# Mutations across a three-helix binder for a bacterial phospholipase A2

The target is phospholipase A2 from Micrococcales, possibly one domain of the full protein. The binder is a 73-residue minibinder that faces the target with helix 1, helix 2, the loop after it, and helix 3.

Target sequence: MPQASAASPAAATEETNGCSYSPDHWGRADFKPTCDDHDRCYSSTSFVDRLDCDTVFLSGLTASCTRAYPTETIRRNACLGVANVYYYAVRNAGGAFYEGQGLNN

Starting design: MNVFEATTFAYKVAALMGEAKYQGSKLESLVKQFLKLDKRLQSDDISSDEVDDIAAQVIVLAKQMKKEYKRLN

In the starting design, binder residues V3, F4, T7 and Y11 line helix 1 and lie against the target helices from N77 to V85, while K12 reaches Y88. On helix 2, L41 and Q42 cover W26, and D38 hydrogen-bonds to it. In the loop, D44 forms a salt bridge with R28 and I46 touches R75. On helix 3, V51 and A55 meet I74. Each round below mutates the parent sequence, meaning the best design so far. Structures and binding effects alike are computed, not measured, and either could be mistaken.

## The first helix against N77, L80 and G81

Round one introduces V3I, F9Y, K12Q and I46L. Predicted binding is improved, and all four mutations enter the parent sequence. I3 keeps V3's contacts with target N77 and A78, and Q12 still meets Y88. Y9, like F9, has no steady contact, and L46 loses I46's hold on R75. Unmutated T8 gains a side-chain hydrogen bond to the backbone of G81. The contacts do not show which mutation helps.

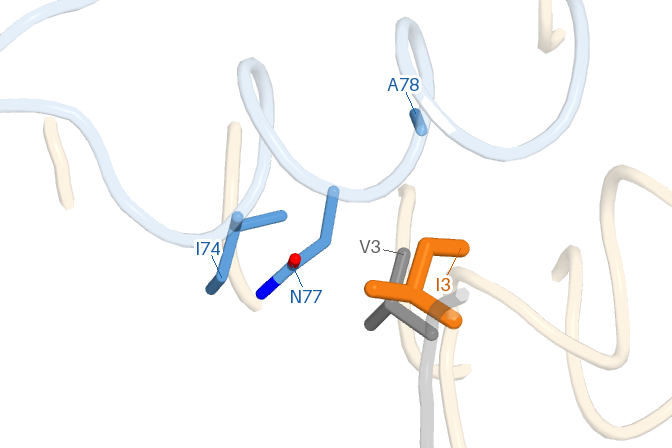
Close-up of V3I, with the old side chain in gray, the new one in orange and target residues I74, N77 and A78 in blue. Here and below, any dashes link polar atoms that lie close in one sampled model; the description keeps to bonds found in a majority of the models.

Round two combines F4I, L16F, D38I and A55G. The set is predicted to be tolerated, with no gain, so the parent sequence stands. I4 still covers N77 and L80 but loses G81 and N84, as might be expected of a smaller side chain. I38 exchanges the hydrogen bond to W26 for nonpolar contact with the same residue. Position 16 remains without steady contact, and position 55 only grazes I74.

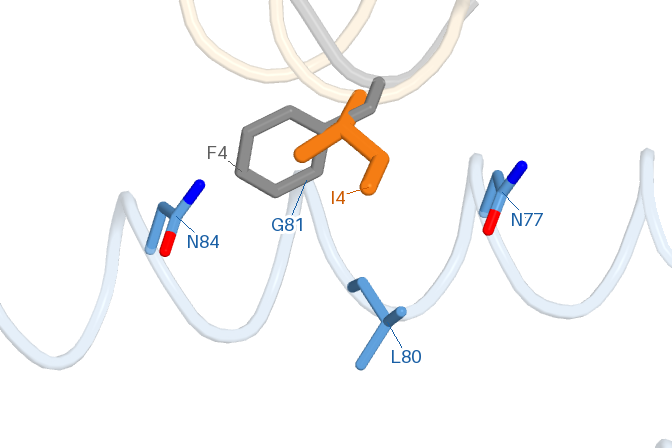
Close-up of F4I, with target residues N77, L80, G81 and N84.

In round three, the mutations are F4Y and Y11E. Predicted binding is unchanged, and neither mutation is kept. Y4 retains all of F4's contacts and adds a hydrogen bond to N84, which fits its extra hydroxyl group. E11 still touches V85 but gives up V82, and nearby I3 loses N77.

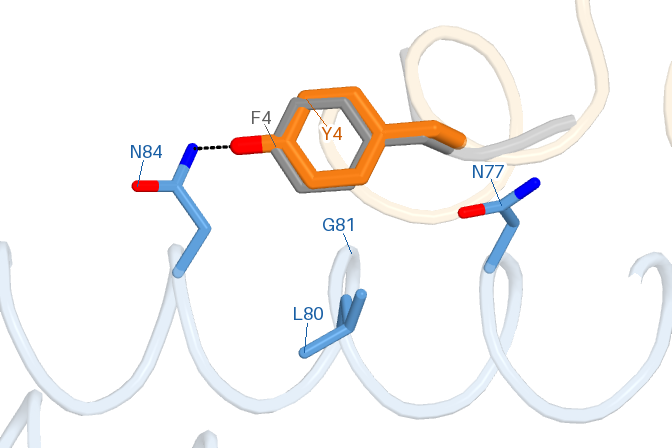
Close-up of F4Y, with target residues N77, L80, G81 and N84.

Round four brings I3V, Q12K, A15G and L46I. This variant ranks lower than the parent sequence and is dropped. V3 moves from N77 and A78 to I74, possibly because it is smaller. K12 still meets Y88, and I46 regains R75. However, T8 loses its contacts with G81 and V85, and D44 no longer packs against R28. Position 15 has no steady contact either way, and the round cannot assign blame to one mutation.

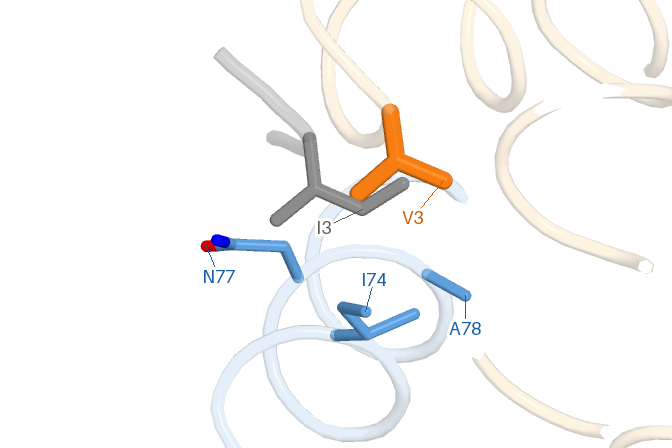
Close-up of I3V, with target residues I74, N77 and A78.

## The loop and helices around R28, W26 and I74

Round five pairs D44E with V51K. Together they are predicted to be severely damaging, and the parent sequence is retained. The modelled binder shifts on the target. E44 loses the salt bridge and packing that D44 had with R28, while K51 loses V51's contacts with I74 and R75. Placing a positive lysine where valine met the positive R75 may contribute through repulsion.

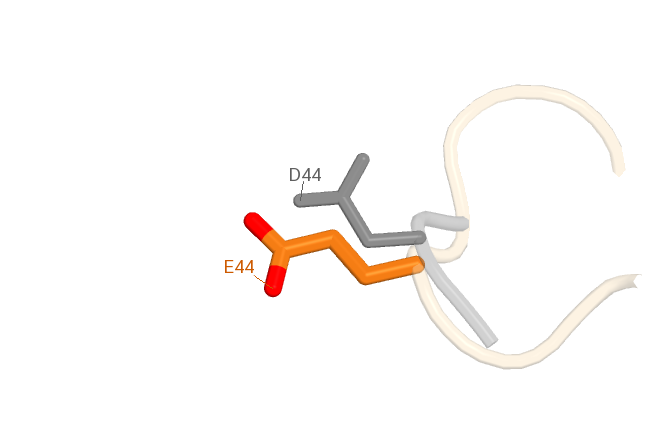
Close-up of D44E, with the old binder laid onto the new pose and no target residue close enough to be drawn.

Round six contains Y11I, A15F, D38E and A55E. The combination is predicted to be tolerated but is not carried forward. I11 keeps V85 and loses V82, whereas F15 gains A4 and V85, so the larger side chain at 15 may offset the smaller one at 11. E38 preserves the hydrogen bond to W26 and also packs against it. E55 makes firmer contact with I74.

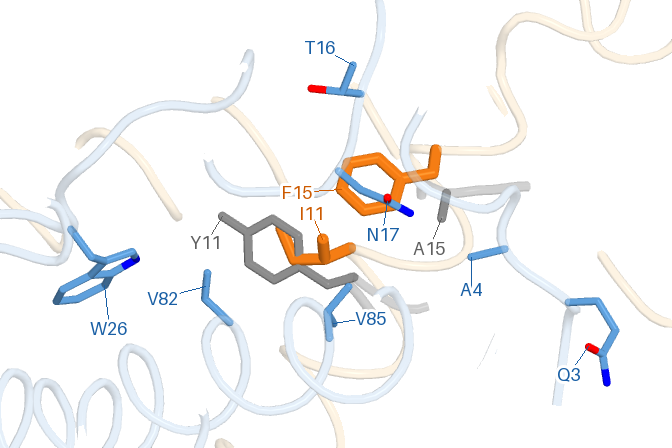
Close-up of A15F and Y11I, with target residues including A4, W26, V82 and V85.

Round seven tests F4H, G18Y, D38R and Q42D. Predicted binding is greatly reduced, leaving the parent sequence in place. The model finds no placement it can trust, so the new contacts cannot be read. At stake are F4's contacts with N77, L80, G81 and N84, D38's hydrogen bond to W26, and Q42's hold on W26 and G27; G18 had no steady contact. Histidine's greater polarity may suit L80 poorly, but the four effects cannot be separated.

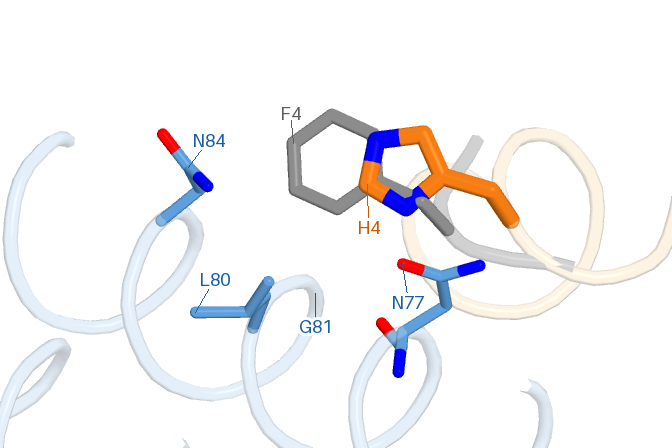
Close-up of F4H, with target residues N77, L80, G81 and N84.

In round eight, I3V is joined by D38E. The pair is predicted to be damaging and is set aside. V3 keeps N77 but loses A78. E38 retains the hydrogen bond to W26, and unmutated A55 gains contact with I74. These modest changes do not clearly explain the drop.

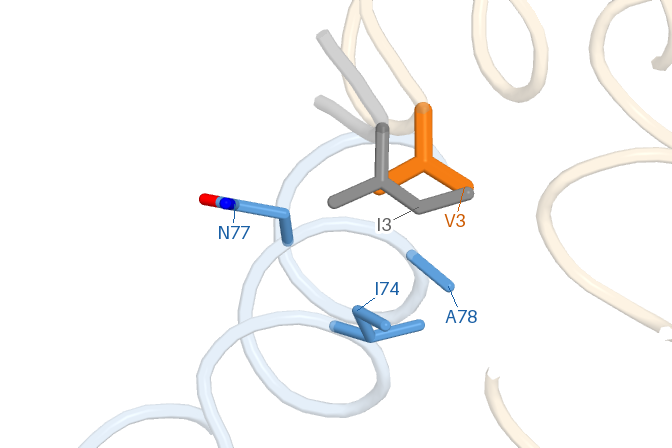
Close-up of I3V, with target residues I74, N77 and A78.

Round nine consists of A15K and L41E. The variant ranks far lower, and the parent sequence is unchanged. Again the model offers no reliable placement. A15 had no steady contact, but L41 packed against W26 and R75 and hydrogen-bonded to R75 through its backbone. A charged glutamate may be a poor replacement for a nonpolar side chain beside W26, although A15K could share the blame.

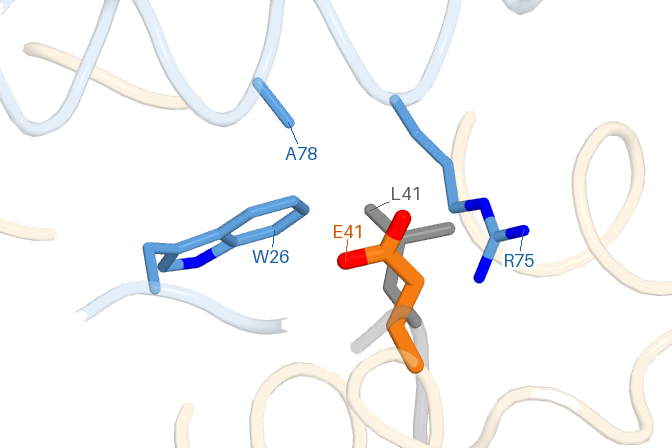
Close-up of L41E, with the variant laid onto the earlier design's pose and target residues W26, R75 and A78.

## The third helix at I74 and the first helix at G81

Round ten couples L16T with V51L. Predicted binding is reduced, so both mutations are discarded. Position 16 touches nothing steadily before or after. L51 keeps I74 but loses R75, and neighboring L41 also stops packing against R75. The larger leucine may disturb the fit here, though L16T is not ruled out.

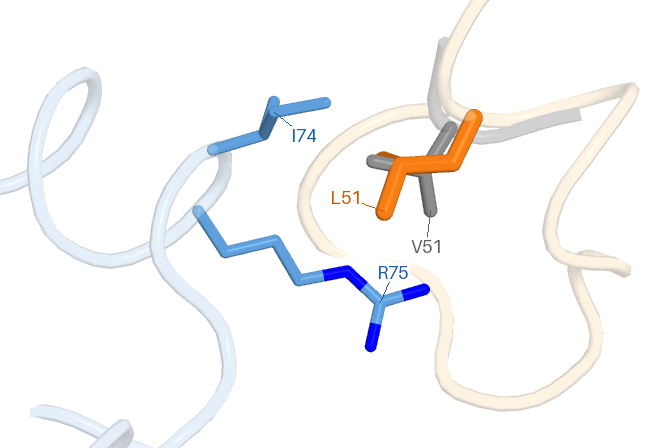
Close-up of V51L, with target residues I74 and R75.

Round eleven replaces two threonines, through T7V and T8I. The change is predicted to be advantageous, and both mutations join the parent sequence. V7 holds the same ground as T7, against A78 and G81. I8 gives up the side-chain hydrogen bond to the backbone of G81 but packs against G81, N84 and V85. Less polar side chains may simply suit this largely nonpolar patch better. Q12 loses its firm contact with Y88.

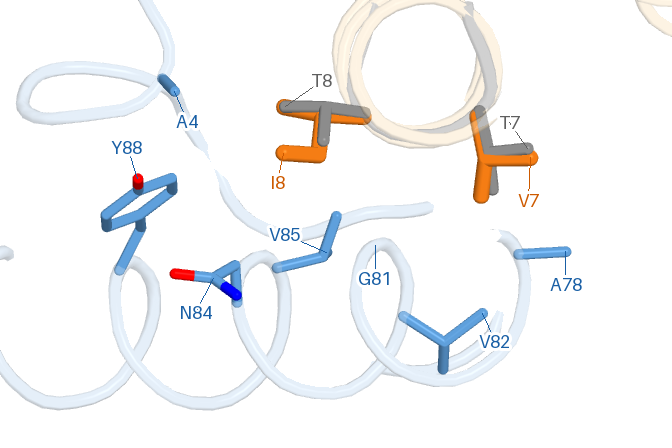
Close-up of T8I and T7V, with the old binder laid onto the new pose and target residues including A78, G81, N84 and V85.

## Large side chains and charges across the site

Round twelve makes V7F, Y11M, L41W and L46E. Predicted binding falls sharply, and the parent sequence remains. Yet F7 reaches W26, A78 and V82, and W41 adds I74 and A78 to L41's contacts while keeping the backbone hydrogen bond to R75. M11 loses V82, I3 loses A78, and position 46 still only brushes R75. The added bulk may crowd the interface, since more contacts do not bring a better prediction.

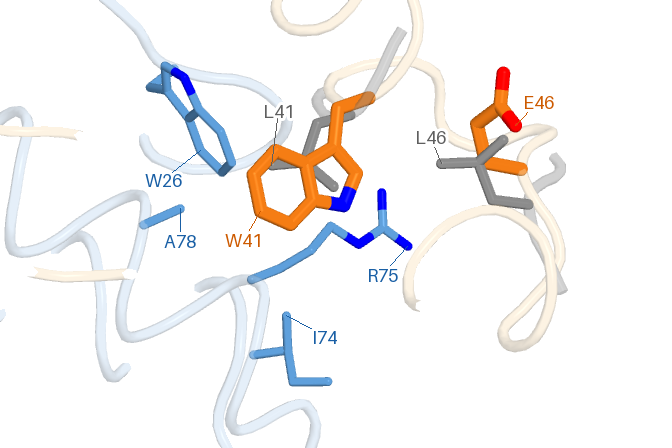
Close-up of L41W and L46E, with target residues W26, I74, R75 and A78.

Round thirteen assembles F4Y, Y11F, Q12N and D44E. Overall they are predicted to be tolerated, with no reason to replace the parent sequence. Y4 again adds a hydrogen bond to N84, F11 adds contact with A7, and N12 settles against A4. E44 keeps both the packing and the salt bridge with R28, consistent with its having the same charge as aspartate. In round five, that contact was lost when the whole pose shifted.

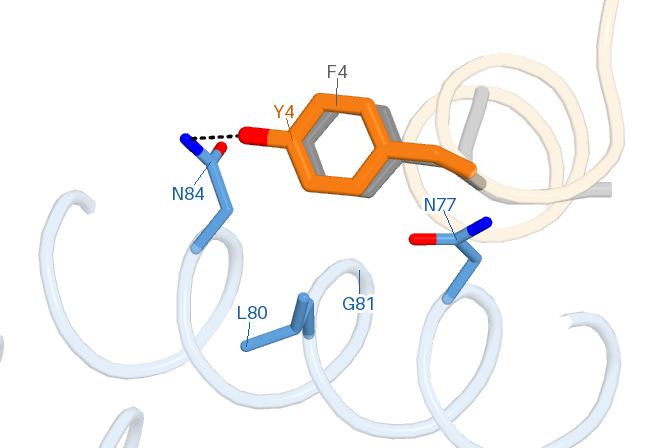
Close-up of F4Y, with target residues N77, L80, G81 and N84.

Round fourteen includes I8Y, A15V, D44L and D52S. The set is predicted to be strongly damaging and goes no further. Y8 keeps N84 and V85 but loses G81. L44 still packs against R28, but its uncharged side chain cannot form the salt bridge, which may account for part of the loss. Position 15 has no steady contact, and position 52 barely meets I74 in either version.

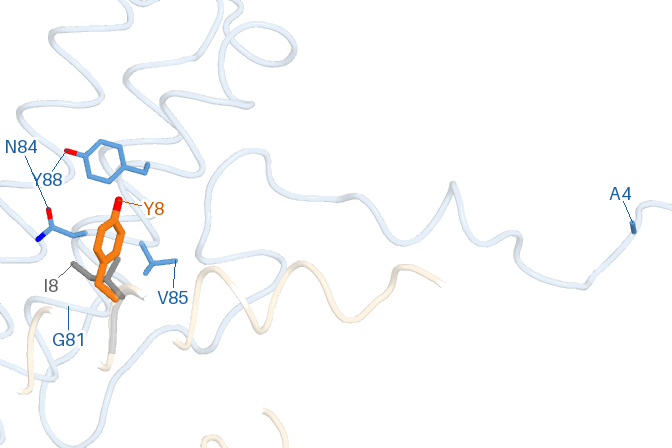
Close-up of I8Y, with target residues A4, G81, N84, V85 and Y88.

Round fifteen joins F4M to D52E. Predicted binding is unchanged, and so is the parent sequence. M4 trades F4's contacts with G81 and N84 for N77, while keeping L80; it remains nonpolar, which may be enough here. E52 makes a firmer contact with I74, and I8 gains Y88.

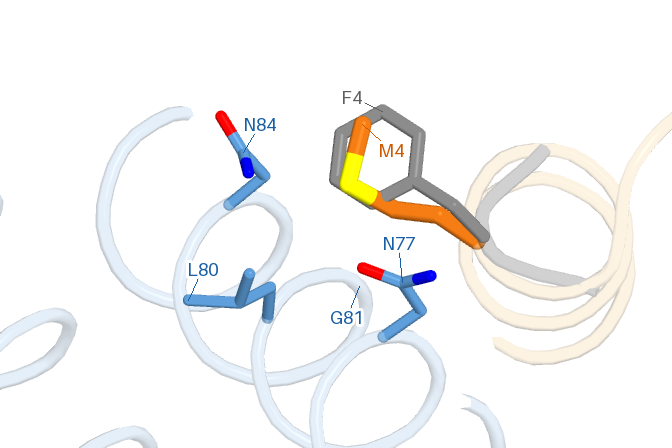
Close-up of F4M, with target residues N77, L80, G81 and N84.

## From R75 to the outlying contacts at P9 and M1

Round sixteen applies I3F, F4V, A15L and L41Y. This variant ranks far below the parent sequence and is rejected. No trustworthy placement emerges, so the fate of the old contacts at N77, A78, L80, W26 and R75 is unknown. Changing the size of several side chains at once may upset the fit, but no single culprit can be named.

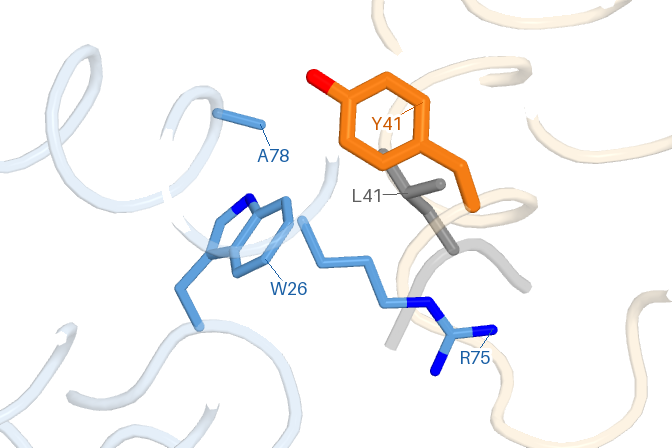
Close-up of L41Y, with target residues W26, R75 and A78.

Round seventeen features Y11W, D38L, D44E and D52W. Predicted binding is reduced, and none of the four is kept. W11 gains P9 and a side-chain hydrogen bond to the backbone of A7, E44 extends its salt bridge from R28 to R75, and W52 packs against I74. L38 loses the hydrogen bond to W26 but still packs there. With so much gained, the contacts do not explain the decline.

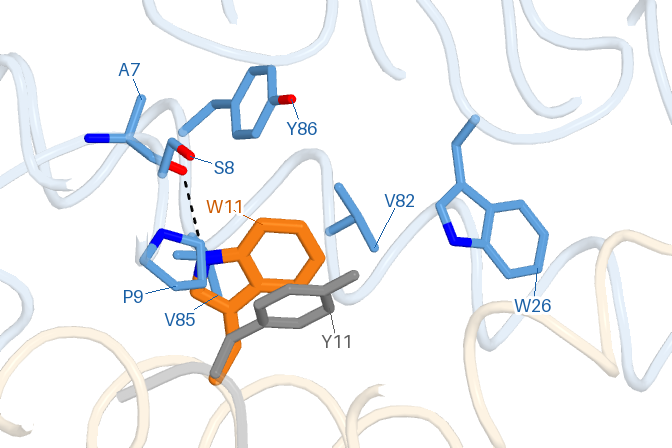
Close-up of Y11W, with target residues including A7, P9, V82 and V85.

Round eighteen sets I3V beside Y69L. The pair is predicted to be tolerated, and the parent sequence stays as it is. V3 keeps N77 and loses A78, while L69 abandons the contact that the binder's Y69 made with target M1. That outlying contact may therefore matter little.

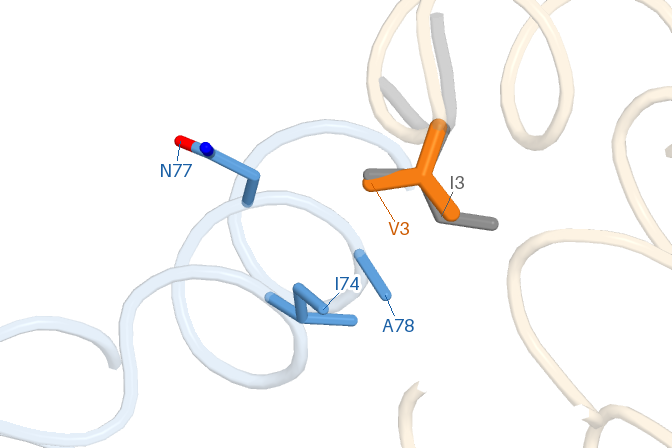
Close-up of I3V, with target residues I74, N77 and A78.

## What this target wants from a binder

The best design overall is the one from round eleven, carrying V3I, T7V, T8I, F9Y, K12Q and I46L. It is predicted to rank far above the starting design.

Final design: MNIFEAVIYAYQVAALMGEAKYQGSKLESLVKQFLKLDKRLQSDDLSSDEVDDIAAQVIVLAKQMKKEYKRLN

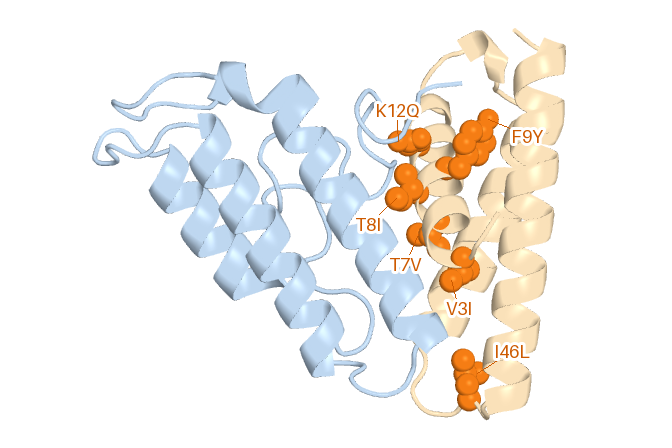
The whole final complex, with the target in pale blue, the binder in pale orange and the side chains that differ from the start as orange spheres.

The predictions favor a nonpolar first helix against the target's N77 to V85 stretch. Positions 7 and 8 give the clearest lesson: valine and isoleucine together outrank two threonines. Position 4 accepts phenylalanine, tyrosine, isoleucine or methionine in tolerated combinations, so it seems to need a sizable, mostly nonpolar side chain. Position 3 suits isoleucine; valine gives mixed results. Position 11 is more permissive, and even glutamate is tolerated there alongside F4Y.

Around W26 and R75, leucine at 41 is the safest choice, since glutamate, tryptophan and tyrosine all appear in heavily damaging sets, though never alone. Valine at 51 is likewise best kept: lysine and leucine both accompany losses. Q42 holds W26 and G27, and its only replacement, aspartate, falls in a failed combination. Position 38 tolerates some exchange of polar for nonpolar contact, with results that depend on its companions.

For R28, an acidic residue at 44 makes sense. Aspartate is the steadier choice, because glutamate can keep the salt bridge but has mixed outcomes. What the predictions advise against is positive charge near R75, loss of the acid facing R28, and bulky side chains added merely to gain contacts. Most of these warnings come from combined mutations, so they are best treated as leads to test one at a time.